Interviewer: What chemical problem does this site on bacterial excinuclease ABC subunit C pose?

Designer: Acidic and basic side chains lie among hydrophobic ones, so our antibody Fv must cover greasy patches while accommodating both kinds of charge. All structures and outcomes here are model predictions, and experiments might disagree.

Interviewer: The target sequence is: MFIVYILFSETIDMYYVGHTANIKDRLVRHNQGRSKSTKRGIPWRLMYSESFKTKPEAYQREMQIKKKKSRKYIENLINSSE

The starting Fv is: VH: EVKLHQSGAELVNPGASVKISCKAPGYNFKRSKIEWVKQRPGHGLEWIGEIQAGDGKTNYNEKFKDKATFTADTSSNTAYMQLSSLTSDDSAVYYCAKNRFDYWGQGTTVTVSS VL: DIELTQSPSSMYASLGERVTITCKASQDVKNNFNWFQQKPGKSPKTLIYHAAILFDGVPSRFSGSGSGQDYSLIISSLEFEDMGIYYCLQYRKNTATFGGGTKLELK

How are residues labelled?

Designer: H: marks the binder's heavy chain and L: its light chain, each numbered sequentially. Unprefixed residues are the target's. Each round modifies the incumbent, the best design so far.

Interviewer: Good or bad for predicted binding: H:Y27K, H:S32R and L:I53L?

Designer: Very good, and this becomes the incumbent. In CDR-H1, H:R32 hydrogen-bonds to Y15 and lies against M47, where serine made no lasting contact. In CDR-L2, leucine extends the contact with L46 to K24 and L27. H:K27 gives up tyrosine's backbone hydrogen bonds to T11 and D13. Better coverage plausibly outweighs that, though no change can be credited alone.

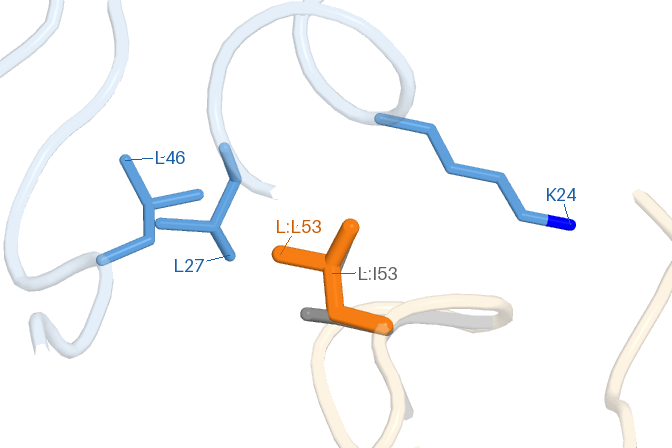
L:I53L beside K24, L27 and L46, with the old side chain gray, the new one orange and target residues blue. In every panel, a dashed line is a polar contact in that particular model; a bond that most other predictions lack is treated as absent in the text.

Interviewer: Is predicted binding impaired by H:R32D and L:L53M?

Designer: Yes, impaired. Methionine keeps leucine's contacts and adds I23. Aspartate loses Y15 and M47 and brings negative charge near E10, making it the likelier culprit.

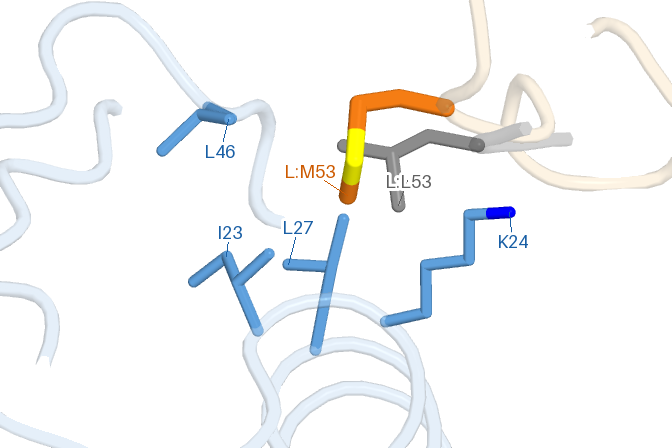
L:L53M with I23, K24, L27 and L46.

Interviewer: Should I expect H:R32Y, H:D102W, L:L53F and L:D56E to leave binding intact, or change it?

Designer: Expect a change, much for the worse. Tyrosine fails to replace arginine's hold on Y15 and M47. In CDR-H3, tryptophan trades a salt bridge with R45 for packing on R45 and M47. L:E56 bridges to R45 and L:F53 adds I23, apparently without compensating.

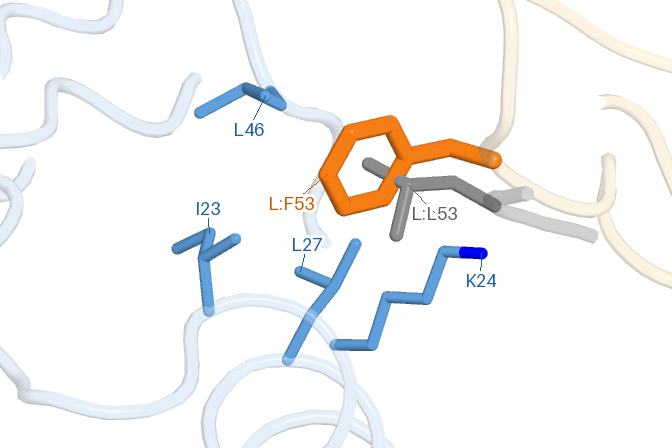
L:L53F with I23, K24, L27 and L46.

Interviewer: Do H:R31S and L:A52E leave predicted binding unchanged?

Designer: No, it goes up, and both are kept. H:R31 paired with E75 but sat near the positive R71. Serine removes that likely repulsion, hydrogen-bonding to E75 and, through its backbone, N79. L:E52 rests against K24, which alanine only grazed, and their charges are complementary. Either change could be responsible.

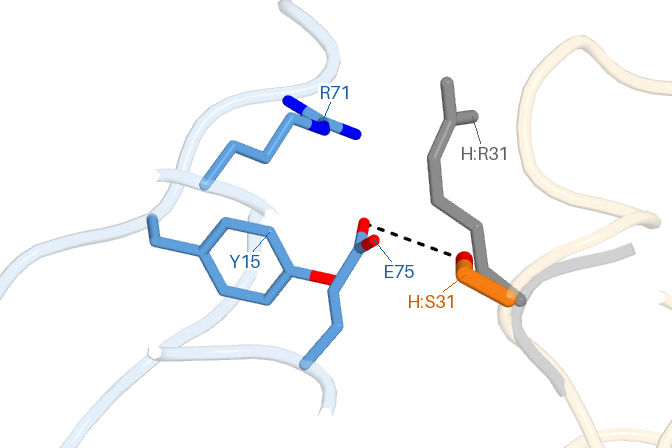
H:R31S with Y15, R71 and E75.

Interviewer: Is the variant with H:K33T, H:N99K, H:R100Y and L:L53F a stronger predicted binder than the incumbent?

Designer: No, far weaker, and the pose moves. H:R100 hydrogen-bonded to S81 and the backbones of M47 and I78; tyrosine instead bonds to Y15 and packs nearby. H:T33 loses the bond to N79's backbone, H:K99 leaves M47, and L:F53 merely matches leucine's contacts. Losing those backbone anchors may explain it.

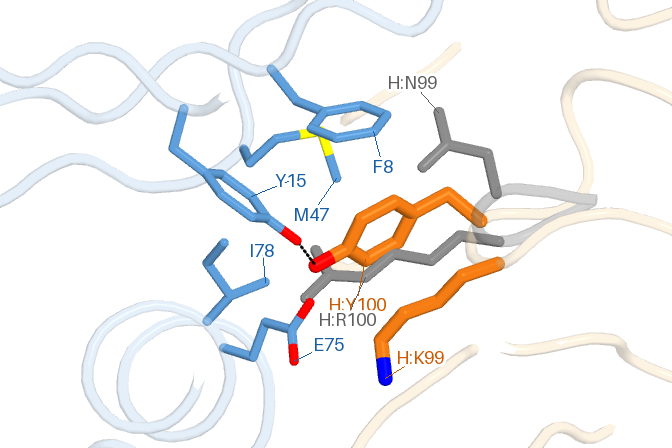
H:R100Y and H:N99K near Y15, M47, E75 and I78, with the old binder laid onto the new pose.

Interviewer: Good or bad in the predictions: H:N28T, H:R32S, H:Q52D and H:D102F?

Designer: Very bad. Threonine keeps the hydrogen bond to E10 and adds packing, but serine abandons F8, Y15 and M47, and phenylalanine cannot form a salt bridge with R45. I suspect those losses, since H:D52, like the glutamine, only brushes N79.

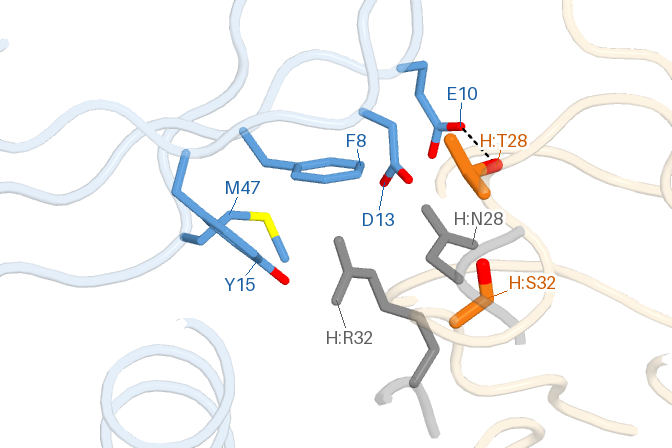
H:N28T and H:R32S with F8, E10, D13, Y15 and M47.

Interviewer: Is predicted binding impaired by H:N28T, H:D55E, L:F33L and L:D56T?

Designer: Not at all; it's enhanced, and all four carry forward. Threonine's hydroxyl and methyl suit this mixed patch: H:T28 still hydrogen-bonds to E10 while nestling against F8, E10 and D13. H:K98 gains a salt bridge to E10, though H:S31 loses its bonds. L:T56 touches P43 as aspartate did, and H:E55 and L:L33 make no stable contact. H:T28 is the most visible contributor, but isn't isolated.

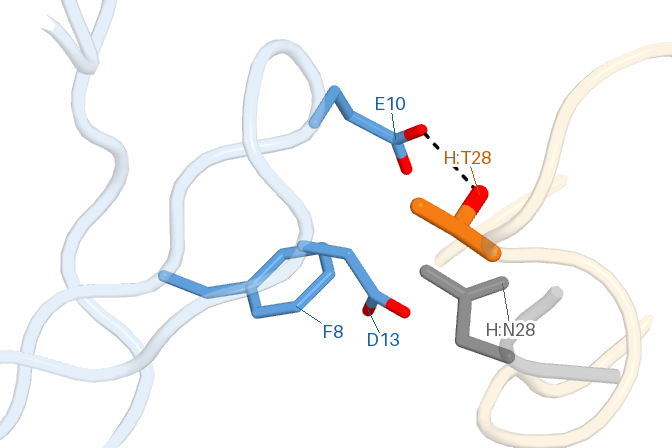
H:N28T with F8, E10 and D13.

Interviewer: Should I expect H:Y103V, L:Y49W and L:N94V to preserve binding?

Designer: No, expect a large decline. Valine loses H:Y103's packing against E10. At framework position L:49, tryptophan keeps tyrosine's backbone hydrogen bond to L46 but loses R45. L:V94 stays peripheral. The pose shifts and H:T28 lets go of E10 and D13, suggesting the tyrosines help seat the binder.

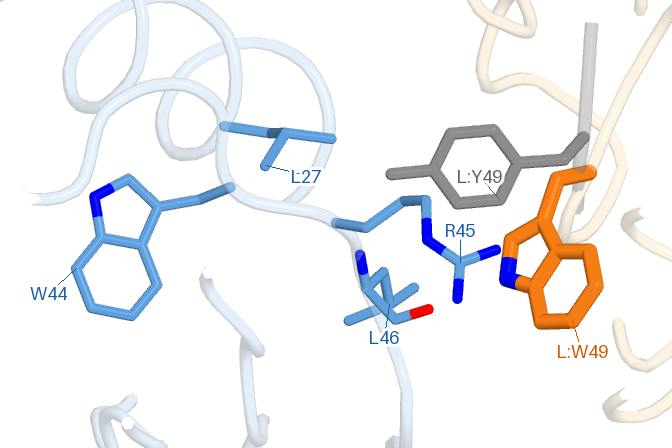
L:Y49W with L27, W44, R45 and L46.

Interviewer: Do H:R32S, H:N99R, H:D102F and L:T56D leave computed binding unchanged?

Designer: No, it goes down. The Y15 bond and H:D102's salt bridge disappear. H:R99 pairs with E10 and covers F8, while L:D56 pairs with R45, which may be why the loss is smaller than when H:R32S and H:D102F last came together.

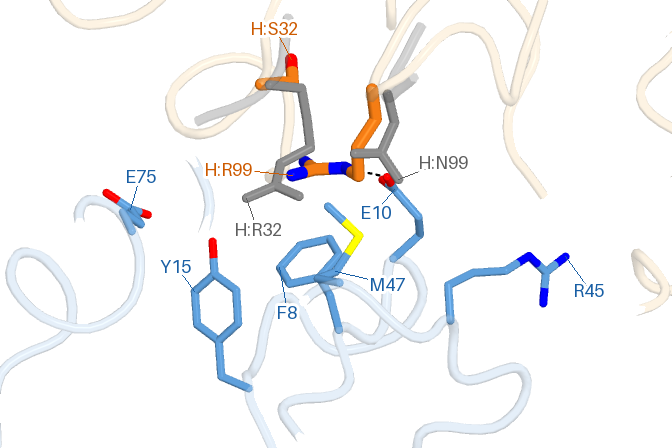
H:N99R and H:R32S with F8, E10, Y15, R45 and M47.

Interviewer: With H:K98N and H:Y103S, is the predicted binder stronger than the incumbent?

Designer: No, much weaker. Lysine formed a salt bridge with E10 and tyrosine lay against it; neither shorter replacement holds on to the target. H:E55 gains a bridge to K72, but engaging E10 seems to matter more.

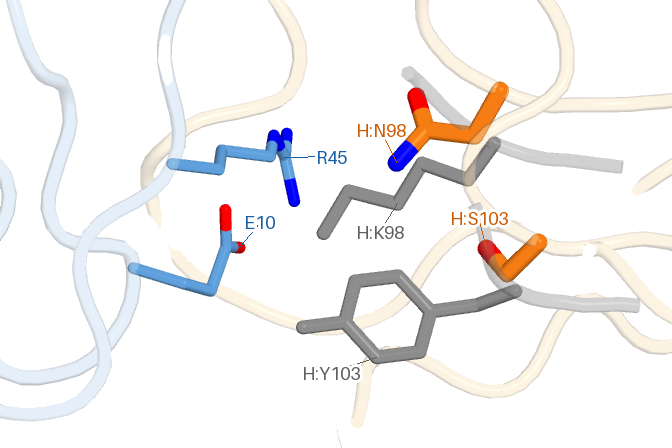
H:K98N and H:Y103S with E10 and R45.

Interviewer: Good or bad for modelled binding: H:R32G and H:R100Y?

Designer: Very bad. Glycine has no side chain to reach Y15. H:Y100 contacts R45 and M47 but lacks arginine's bonds to the M47 and I78 backbones. The pose slides and H:T28 loses its E10 bond, so the arginines may help fix the orientation.

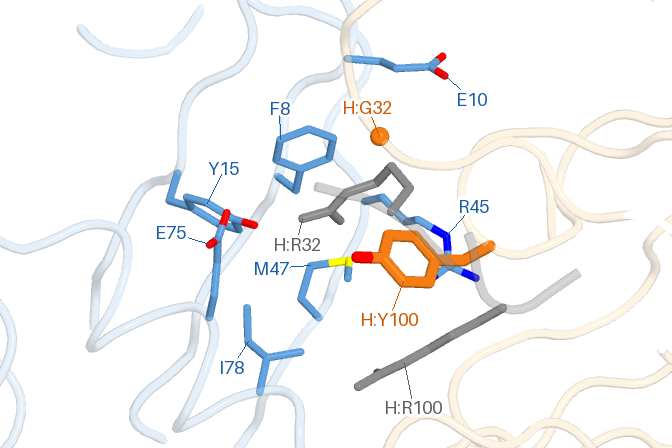
H:R100Y and H:R32G with F8, Y15, R45, M47 and I78.

Interviewer: Is predicted binding impaired by L:Y49L, L:R92G, L:K93F and L:N94A?

Designer: Yes, severely. Leucine retains R45 but neither packs against L46 nor bonds to its backbone. The CDR-L3 changes loosen an already light contact with E82, and H:T28 loses E10 and D13. Losing the tyrosine is my leading guess.

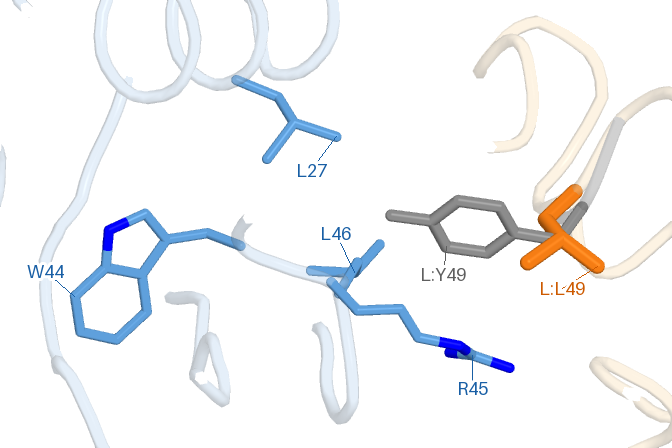
L:Y49L with L27, W44, R45 and L46.

Interviewer: Should I expect H:R32T, H:N99K and L:N94G to leave binding intact, or change it?

Designer: Expect it to worsen greatly. Threonine loses F8 and Y15, lysine swaps asparagine's M47 contact for F8, and L:G94 still only skims E82. Removing H:R32's positive charge from beside R71 apparently doesn't repay its lost contacts.

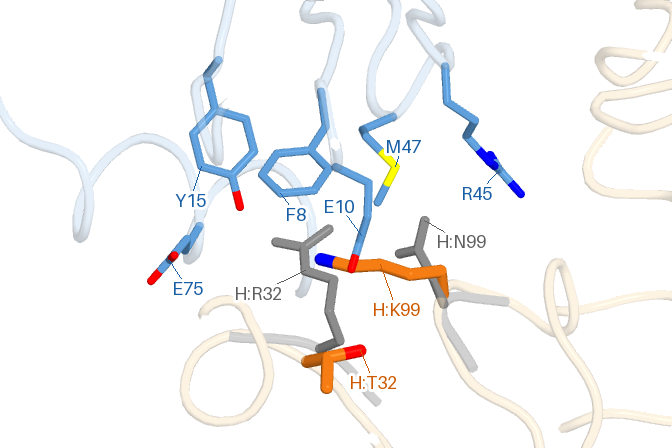
H:N99K and H:R32T with F8, Y15 and M47.

Interviewer: Do H:K98Y and L:E52W leave predicted binding unchanged?

Designer: No, it falls. Tryptophan covers I23 as well as K24, but tyrosine forfeits the salt bridge to E10, and H:T28 loses that residue too. This again points to E10.

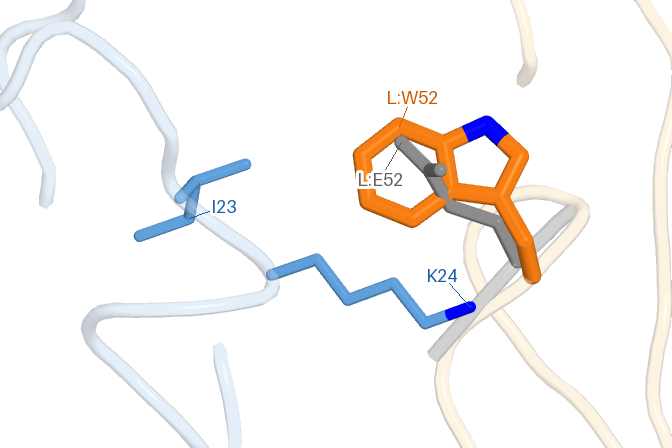
L:E52W with I23 and K24.

Interviewer: Do H:S31V, H:R32H, L:L53I and L:F55Y make a stronger predicted binder?

Designer: No, a far weaker one. Histidine lies against F8 and M47 without bonding to Y15, isoleucine loses K24, and L:Y55 loses a faint touch on R45. H:V31 gains E75 and N79 as H:T28 leaves E10 and D13, seemingly a poor exchange.

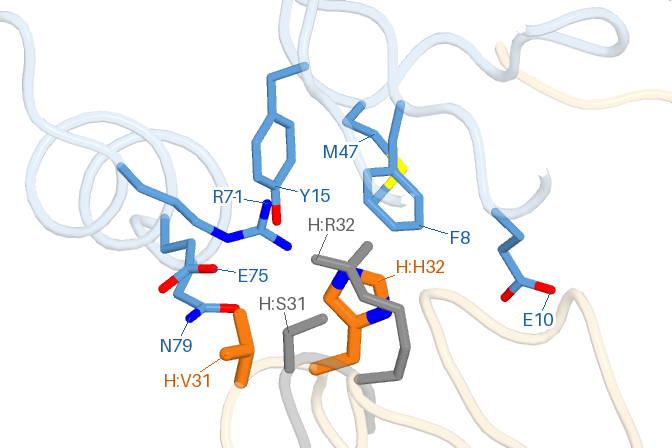
H:R32H and H:S31V with F8, Y15, M47, E75 and N79.

Interviewer: Good or bad for predicted binding: H:R100Y and L:L53V?

Designer: Very bad. Tyrosine keeps M47 and bonds to N79, but cannot mimic the guanidinium group's hydrogen bonding to the M47 and I78 backbones. The shorter valine loses K24 and hardly reaches L27 or L46. Both probably cost something.

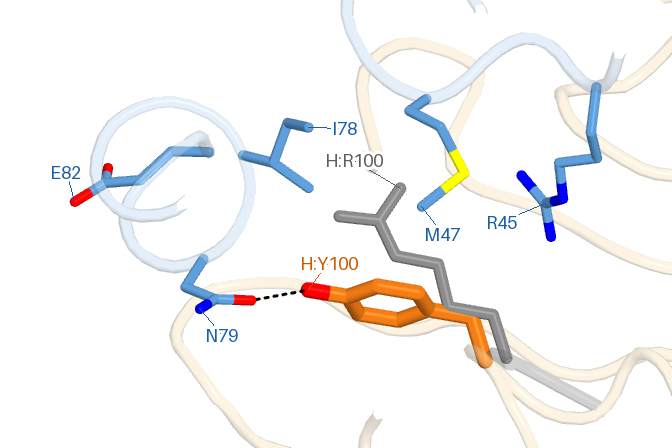
H:R100Y with R45, M47, I78 and N79.

Interviewer: Is computed binding impaired by H:R32S, H:Y103W, L:E52L and L:Y91W?

Designer: Yes. Serine again gives up F8 and Y15, H:W103 loosens from E10, and L:L52 from K24. L:W91 gains contact with E82, apparently too little to offset that.

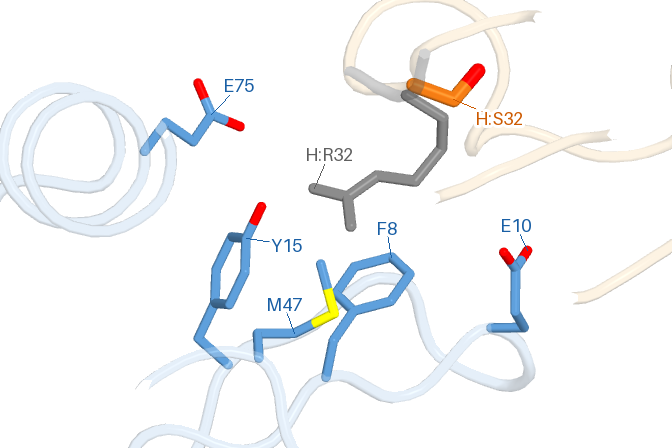
H:R32S with F8, Y15 and M47.

Interviewer: Should I expect H:N99D, L:Y49F and L:R92D to preserve binding, or change it?

Designer: Expect a change, sharply for the worse. H:D99 forms a salt bridge with R45 but also approaches the negative E10, which H:T28 releases. Phenylalanine packs against L27 and L46, yet lacks the hydroxyl to bond to L46's backbone. L:D92 remains marginal. Repulsion and the missing bond are both plausible causes.

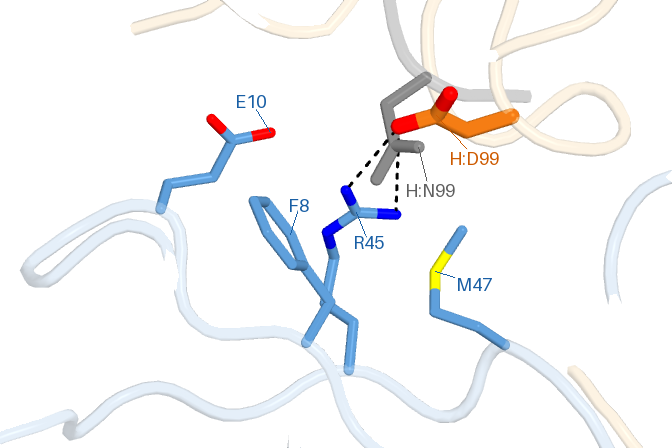
H:N99D with F8, E10, R45 and M47.

Interviewer: Which design comes out best overall?

Designer: The round seven incumbent, predicted to bind far better than the start, with a confidently modelled interface. It carries H:Y27K, H:N28T, H:R31S, H:S32R, H:D55E, L:F33L, L:A52E, L:I53L and L:D56T.

Its sequence is: VH: EVKLHQSGAELVNPGASVKISCKAPGKTFKSRKIEWVKQRPGHGLEWIGEIQAGEGKTNYNEKFKDKATFTADTSSNTAYMQLSSLTSDDSAVYYCAKNRFDYWGQGTTVTVSS VL: DIELTQSPSSMYASLGERVTITCKASQDVKNNLNWFQQKPGKSPKTLIYHAELLFTGVPSRFSGSGSGQDYSLIISSLEFEDMGIYYCLQYRKNTATFGGGTKLELK

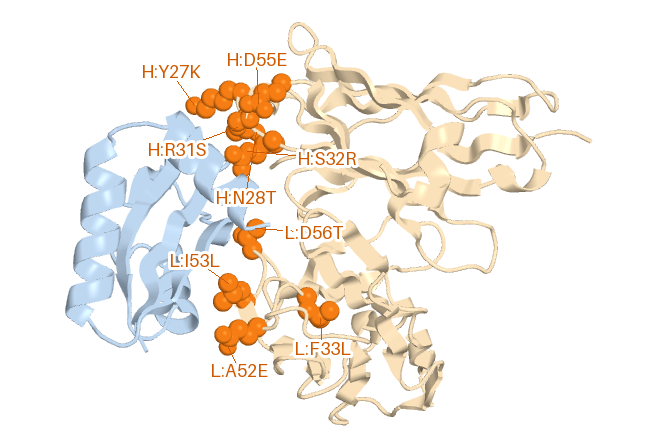
The final complex, target pale blue and binder pale orange, with side chains that differ from the start as orange spheres.

Interviewer: What does this target want from a binder?

Designer: The predictions favor surrounding E10 with a small hydroxyl side chain at H:28, lysine at H:98 and tyrosine at H:103. They favor long hydrogen-bond donors, with H:R32 reaching Y15 and H:R100 the M47 and I78 backbones, plus neutral H:N99 against M47 and acidic H:D102 opposite R45. On the light chain, they favor L:Y49 bonding to L46's backbone, leucine at L:53 spanning K24, L27 and L46, and glutamate at L:52 beside K24.

They disfavor acids near E10, replacing H:R32, H:R100 or L:Y49, and trading polar anchors for aromatic bulk. Since changes always come in groups, each preference is an inference, firmest where it recurs.